The target is a protein from Enterobacteriaceae that contains a pili assembly chaperone N-terminal domain, and the sequence used here may be just one domain of it.

Target sequence: MQAWIDDGDTSLPPEKIQVPFMLTPPVAKIGANSGQQVKIKIMPNKLPTNKESIFYLNVLDIPPNSPEQEGKNALKFAMQNRIKLFYRPAGIAPVNKATFKKLLVNRSGNGLVIKNDSANWVTISDVKANNVKVNYETIMIAPLESQSVNVKSNNANNLASDHYR

The starting design is a 66-residue minibinder: MKKILKIEIEGEELTAPIKDNKLYFTIDGNEFKLIPLGKQRIVKVEKERNDEGKITKLTVEVEIEE

Modelled complex:
Amino acid sequence: MQAWIDDGDTSLPPEKIQVPFMLTPPVAKIGANSGQQVKIKIMPNKLPTNKESIFYLNVLDIPPNSPEQEGKNALKFAMQNRIKLFYRPAGIAPVNKATFKKLLVNRSGNGLVIKNDSANWVTISDVKANNVKVNYETIMIAPLESQSVNVKSNNANNLASDHYR
Amino acid sequence: MKKILKIEIEGEELTAPIKDNKLYFTIDGNEFKLIPLGKQRIVKVEKERNDEGKITKLTVEVEIEE
């Protein structure tokens, strides 16, 4: 088992990613089926104090010695073991109704663009038009960023974003 | 194949509510949320306490996919 934490930025090599977490052990040999364990310690940091941050705990199952294999199929599923780790600074209020009022919804072609004008990561389960859910998947939008949303049936003429979570 | 991942978290005074397959904990007044993705499930949380009864270590067991 290999484990590491990243911030979602794929533009840097893994060894240059700087996150305020220390993992022990950073690489673990897979032994018996029990005892796969990582220890996470948060370090002193200079994370933004005006917005939430997201990190990902990645867990990769190290394949057995693969005689001349390219590591296909089942190994791809193991590489998708990611666990989200959110950080909310003490000065940032938890998500509430006022946060949802900072979501700016606009049409874009056959879909939507939602801007999150708040300091929180916002998770949206339902975007409704005429009381019908129009989004296919749960939506996550970073603080101060926008997300494009594909909508069902291309008939989102009167969208209402009143069922946020 | 399902496997168990144990995640150990240290702090001085932790709180560890689990809600909707999410673990919340606080370190130095800052809130953290640990959220498994997909079909991953938090199946156990063990708490260790110091001599003052404060929670100083969490061991979180997450069932992960093959």

The site lies between two strands of the target. Binder strand 1 pairs through its backbone with target Gln36, Val38 and Ile40, and binder strand 4 with target Lys84, Phe86 and Arg88. Nonpolar binder side chains meet the target surface in between, while target Lys39, Asp61 and Arg88 form salt bridges at the margins.

All structures and changes in binding come from a computational model that evaluates predicted interfaces, and none is measured. Each candidate applies one or more swaps to the working design, the best so far, and is compared with it.

The first candidate carries K33V and E66Q, and its predicted affinity rises. In binder strand 4, Val33 keeps the backbone hydrogen bonding to target Phe86 but gives up the lysine's packing on that ring. At the binder's tail, Gln66 grazes target Asp61 and Met79, where the glutamate had no steady contact, and binder Leu5 gains contact with target Gln36. Valine's preference for strands or the removal of a negative charge near Asp61 could each help. Both swaps enter the working design.

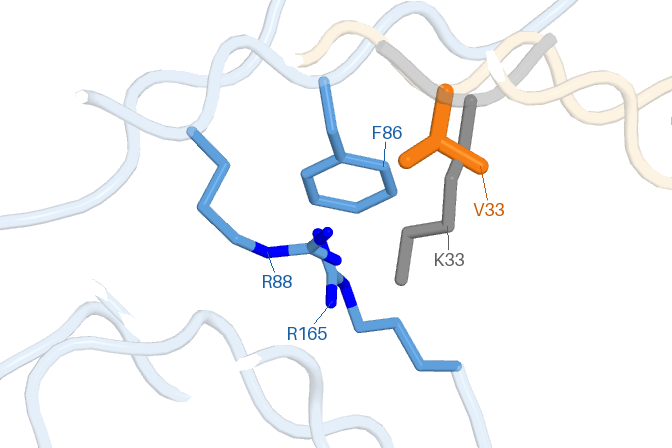
K33V beside target Phe86, Arg88 and Arg165, with the old side chain in gray, the new one in orange and target residues in blue. Dashes in these pictures mark polar contacts in a single prediction; the discussion ignores those that don't recur across predictions.

I35V, in the same strand, is predicted to strengthen binding. Like isoleucine, valine pairs with the backbone of target Lys84 and rests on Phe86, and here it also touches Arg165. Binder Leu34 now reaches target Leu85, and binder Gln40 hydrogen-bonds to the backbone of target Arg82, suggesting that this stretch settles closer. The working design takes Val35.

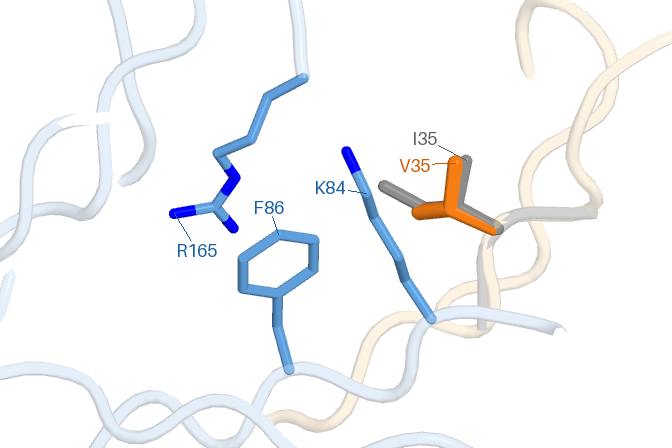
I35V with target Lys84, Phe86 and Arg165.

With K3R, E10A and V62T together, predicted affinity falls sharply. The model finds no reliable placement for the binder. Before the swaps, binder Lys3 and Glu10 form salt bridges with target Asp61 and Lys39, and binder Val62 only brushes target Ile83. Alanine cannot keep the bridge to Lys39, a plausible cause that this combination does not isolate. The swaps are discarded.

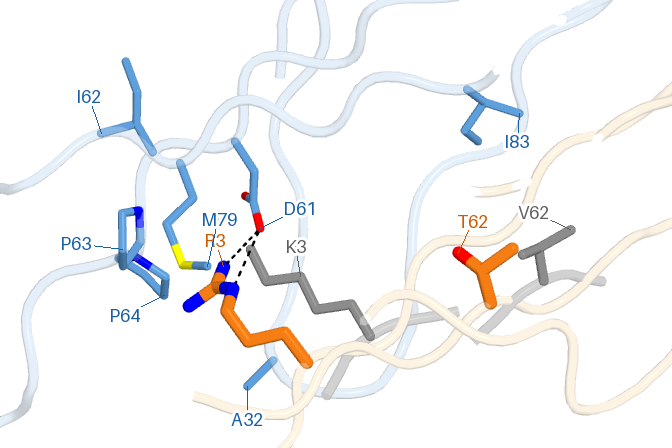
K3R and V62T near target Asp61, Met79 and Ile83.

The candidate with N30K and L37K is a much poorer predicted binder and is dropped. Its docking is too uncertain to interpret. In the working design, binder Asn30 hydrogen-bonds to target Tyr87 and the backbone of Ala90, and the binder's loop residue Leu37 lies against target Arg82 and Lys84. A lysine between those two positive side chains may be repelled, although either swap could be responsible.

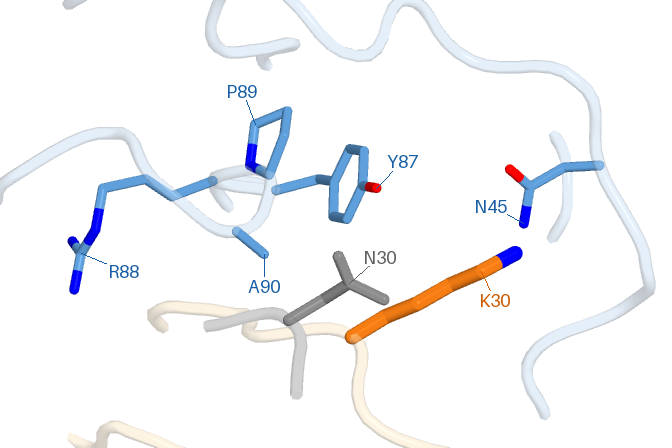
N30K with target Asn45, Tyr87, Arg88 and Ala90.

E8D and K22H leave predicted affinity essentially unchanged. In binder strand 1, Asp8 preserves the glutamate's hydrogen bond to target Gln37, its contact with Lys39 and its backbone pairing with Val38 and Ile40. In strand 3, His22 still leans on target Arg165 but lacks the lysine's hydrogen bond to that residue's backbone. Both swaps appear tolerated, and neither is kept.

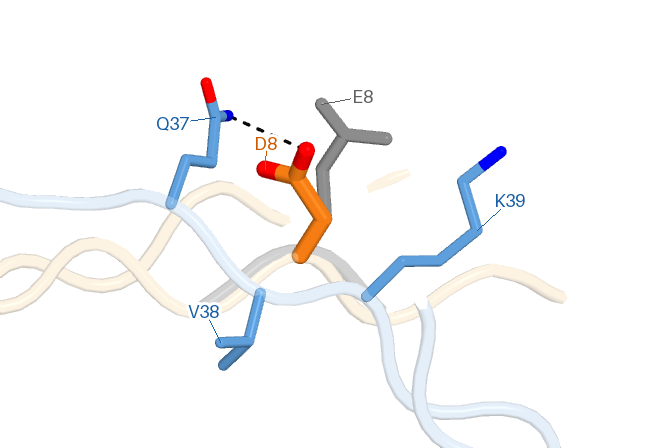
E8D with target Gln37, Val38 and Lys39.

K6E alone is predicted to weaken binding severely, so Lys6 stays. No dependable binding geometry emerges. Binder Lys6 pairs with the backbone of target Gln36 and Val38 and lies against Gln37, without any salt bridge. These contacts do not explain so large a loss, though the result suggests that a negative charge is poorly tolerated here.

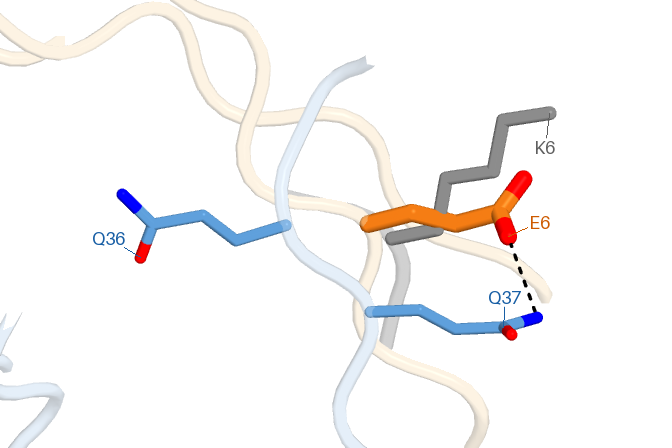
K6E with target Gln36 and Gln37.

Combining K6R with V35D gives a candidate that underperforms in silico and is set aside. Binder Arg6 reproduces the lysine's contacts. Binder Asp35 keeps its backbone pairing and touches target Lys84 and Phe86, but not Arg165. Binder Phe32 and Leu34 both lose target Leu85, and binder Gln40 loses its bond to target Arg82. Aspartate, a poor strand former and a poor partner for an aromatic ring, is the likelier cause.

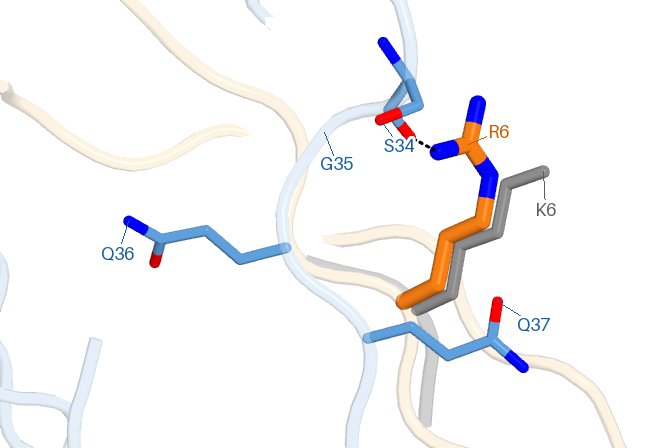
K6R with target Ser34, Gly35, Gln36 and Gln37.

For L5Y, K6E and E10A, predicted affinity is far lower. The binder shifts on the target: Tyr5 lies on target Tyr87 rather than Gln36 and Val59, Glu6 forms a salt bridge with target Arg88, and Ala10 has no lasting contact. Binder Ile7 leaves target Ile40 and Leu57, and binder Glu8 loses its bond to target Gln37. The new bridge apparently cannot make up for displacing strand 1, and the working design is unchanged.

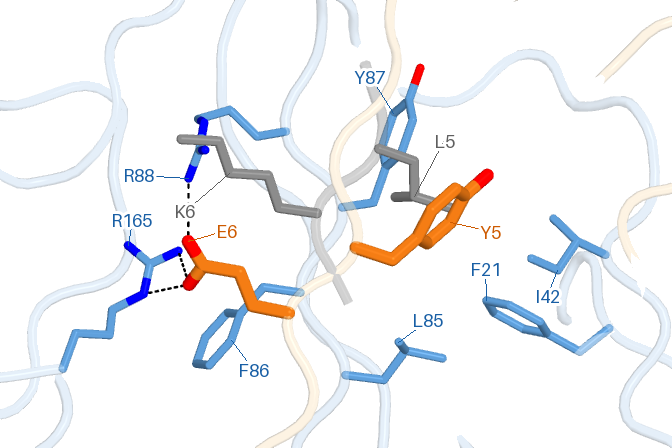
L5Y and K6E near target Leu85, Phe86, Tyr87 and Arg88, with the old binder overlaid on the new pose.

Predicted affinity falls with I27V, L37Y and Q40A. Binder Val27 still meets target Ile42, so the visible losses lie in and near the loop after strand 4. Tyr37 only skims target Arg82, whereas leucine rests on both Arg82 and Lys84. Ala40 cannot make the glutamine's hydrogen bonds to target Asn81 and Arg82, and binder Leu34 loses target Leu85. This loosening probably accounts for the decline, and none of the swaps is retained.

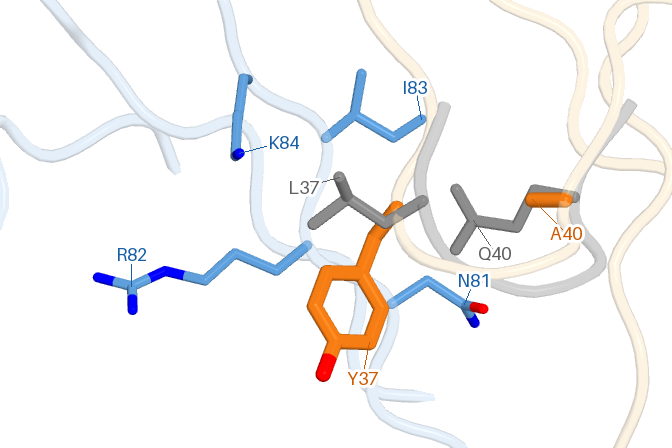
L37Y and Q40A with target Asn81, Arg82, Ile83 and Lys84.

E8T with I64A underperforms by a wide margin in silico and is rejected. The predicted complex is too uncertain to show new contacts. Binder Glu8 sits within the pairing to target Val38 and Ile40, and Ile64, in binder strand 6, rests on target Asn81. Threonine usually suits strands, so trimming Ile64 may be the greater cost, but the two effects cannot be separated.

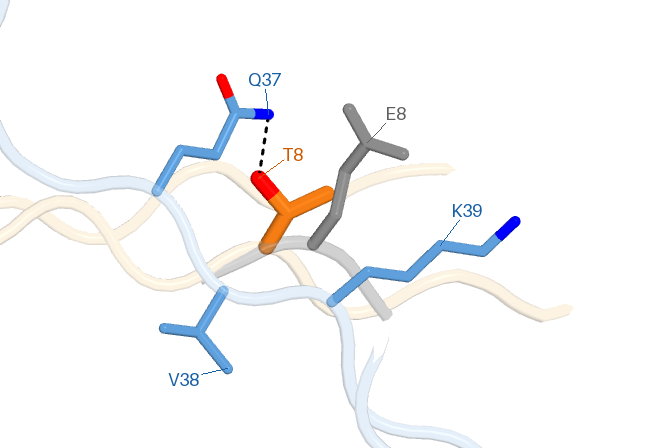
E8T with target Gln37, Val38 and Lys39.

The single swap E8V yields a better predicted binder. Binder Val8 retains the backbone pairing with target Val38 and Ile40 and the contact with Lys39, and it trades the hydrogen bond to Gln37 for packing. That bond is evidently dispensable. Valine may steady the strand while covering the nonpolar stems of these two long target side chains. It joins the working design.

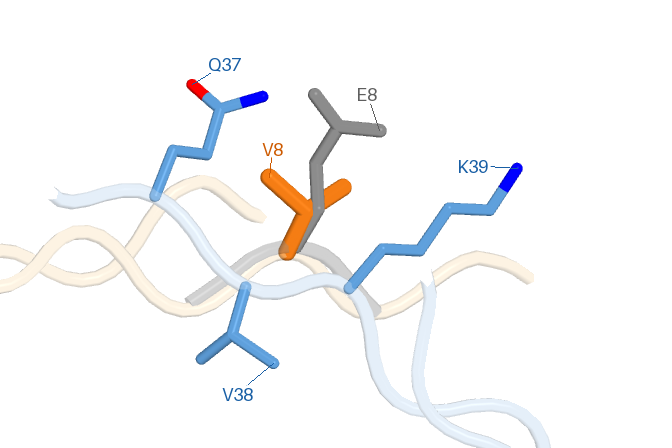
E8V with target Gln37, Val38 and Lys39.

E10K lowers predicted affinity steeply. Binder Glu10 lies against target Lys39 and forms a salt bridge with it, whereas Lys10 brings a second positive charge close to that residue. Exchanging attraction for repulsion is the likely explanation, and Glu10 remains.

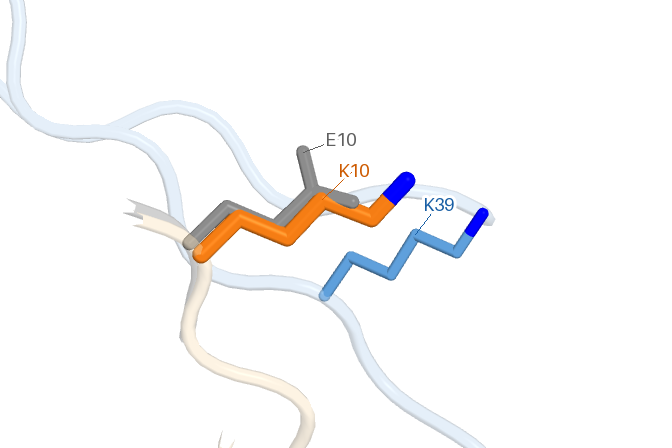
E10K with target Lys39.

K3F is predicted to weaken binding and is not adopted. Binder Lys3, near the start of strand 1, forms a salt bridge with target Asp61. Phenylalanine has no charge to offer and makes only glancing contact with target Asn81, while binder Gln40 loses its hydrogen bond to that same residue. The ring seems to find no packing that compensates.

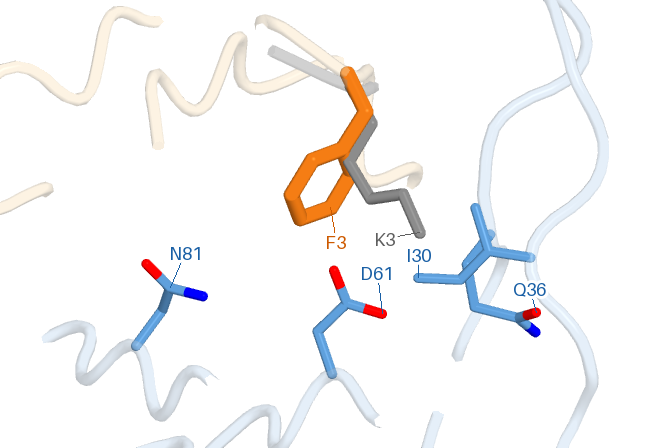
K3F with target Ile30, Gln36, Asp61 and Asn81.

The candidate carrying N30Q and E31R outperforms the working design in silico and replaces it. Binder Gln30 stays against target Tyr87 but hydrogen-bonds to Asn45 instead of Tyr87 and Ala90. Binder Arg31 keeps the backbone pairing with target Arg88 while losing the salt bridge and side-chain packing, and binder Lys22 loses its hydrogen bond to target Arg165. The contacts do not readily explain the gain, and neither swap can be credited alone.

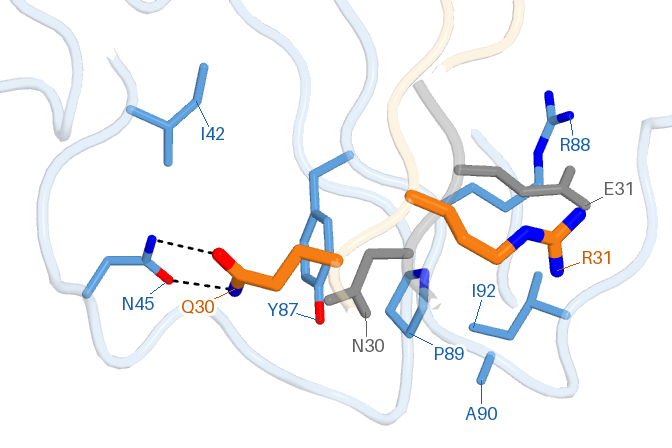
E31R and N30Q with target Asn45, Tyr87, Arg88 and Ala90.

After R31F, predicted affinity is lower. Binder Phe31 holds the backbone pairing and adds packing on target Arg88, but binder Gln30 loses its bond to target Asn45. The extra contact brings no net benefit, perhaps because this edge of the site favors a polar side chain. The working design keeps Arg31.

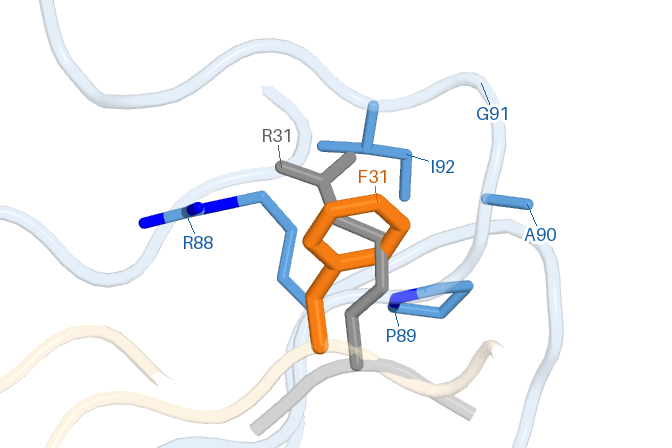
R31F with target Arg88, Pro89, Ala90, Gly91 and Ile92.

Together, P17E, R31E and V35I raise predicted affinity. Binder Glu31 restores the salt bridge to target Arg88. Binder Ile35 rests on target Phe86 and reaches Arg165, which the valine no longer touches by this stage. Position 17, in binder strand 2, makes no persistent target contact with either residue. The gain comes although binder Gln30 and Leu34 lose their contacts with target Asn45 and Leu85. The restored bridge is a plausible contributor, but it is not tested alone. All three swaps are carried forward.

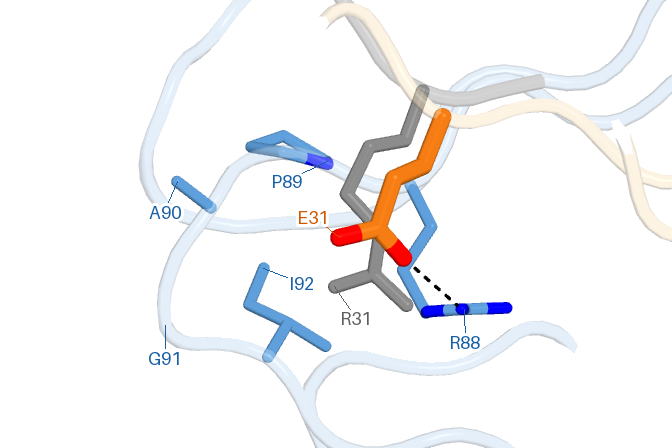
R31E with target Arg88, Pro89, Ala90, Gly91 and Ile92.

L5I and E31L make a poorer predicted binder, and both are discarded. Binder Ile5 keeps target Val59 but loses the leucine's contact with Met1. Binder Leu31 lies against target Arg88 with no salt bridge. Binder Gln30 regains target Asn45, but binder Ile35 and Glu65 lose target Arg165 and Asn81, respectively. The result fits a preference for a polar residue at position 31, though L5I may share the cost.

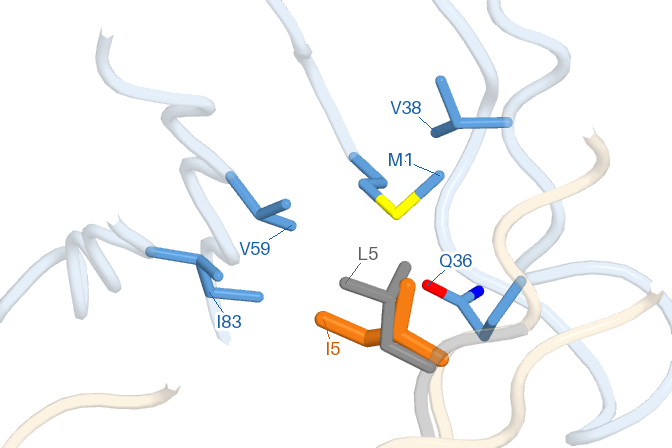
L5I with target Met1, Gln36, Val38, Val59 and Ile83.

With K3F, I27L and I55V, the candidate underperforms in silico. Binder Phe3 again forfeits the salt bridge to target Asp61, and binder Gln40 and Glu65 lose their hydrogen bonds to target Asn81. New bonds from binder Gln30 to target Tyr87 and from binder Gln66 to target Asp61 do not appear to compensate. Binder Leu27 still meets target Ile42, and loop position 55 stays out of contact. K3F, unfavorable alone, is the likeliest cause, and the working design stands.

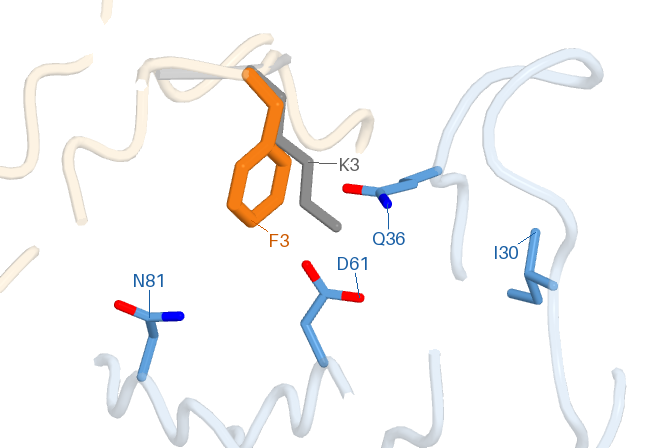
K3F with target Ile30, Gln36, Asp61 and Asn81.

E10D with L34Q is predicted to weaken binding greatly and is not kept. Binder Asp10 maintains the salt bridge to target Lys39, and binder Gln34 still touches target Ile83, so the contacts alone do not explain the drop. Placing a polar amide against a nonpolar surface may be costly, though the shorter reach of aspartate cannot be excluded.

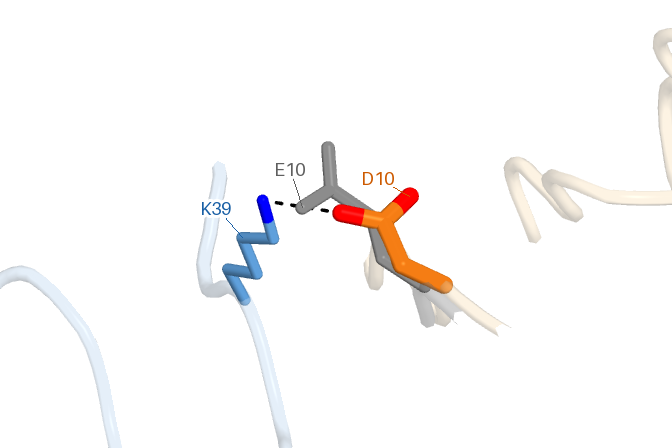
E10D with target Lys39.

The best design overall is the one produced by P17E, R31E and V35I. It differs from the start by E8V, P17E, N30Q, K33V and E66Q, with positions 31 and 35 back at their original residues. Its predicted affinity is far higher than that of the starting design, and its interface is modelled with confidence.

Final sequence: MKKILKIVIEGEELTAEIKDNKLYFTIDGQEFVLIPLGKQRIVKVEKERNDEGKITKLTVEVEIEQ

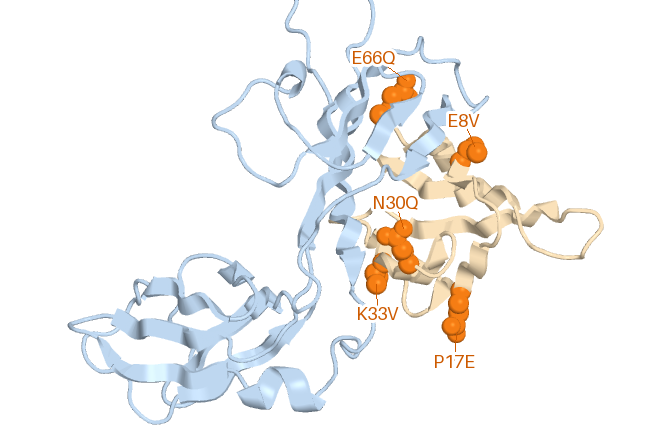
The final complex, with the target in pale blue, the binder in pale orange and side chains that differ from the start as orange spheres.

The predictions favor a binder that pairs with both target strands, using positions 4, 6 and 8 along target Gln36 to Ile40, and positions 31, 33 and 35 along target Lys84 to Arg88. Branched, strand-forming side chains suit several of these positions: valine at 8 and 33, and valine or isoleucine at 35. Between the strands, the favored design is nonpolar, with binder Leu5 on target Val59, Ile7 on Ile40 and Leu57, Phe25 on Leu85, Ile27 on Ile42, Leu34 on Ile83, and Phe32 against Phe21, Ile42, Leu85 and Tyr87.

At the margins, the predictions favor binder Lys3 opposite target Asp61 and binder Glu10 opposite target Lys39. Binder Glu31 pairs with target Arg88, although arginine is also tolerated at that position alongside Gln30. They also favor keeping binder Leu37 on target Arg82 and Lys84, and binder Gln40 and Ile64 on target Asn81.

The clearest swaps to avoid, each predicted to weaken binding on its own, are glutamate at binder position 6, lysine at 10, and phenylalanine at 3 or 31. Polar replacements at 34 and 35, lysine or tyrosine at 37, and alanine at 10, 40 or 64 also appear in poorer predicted binders, but only in combination with other swaps.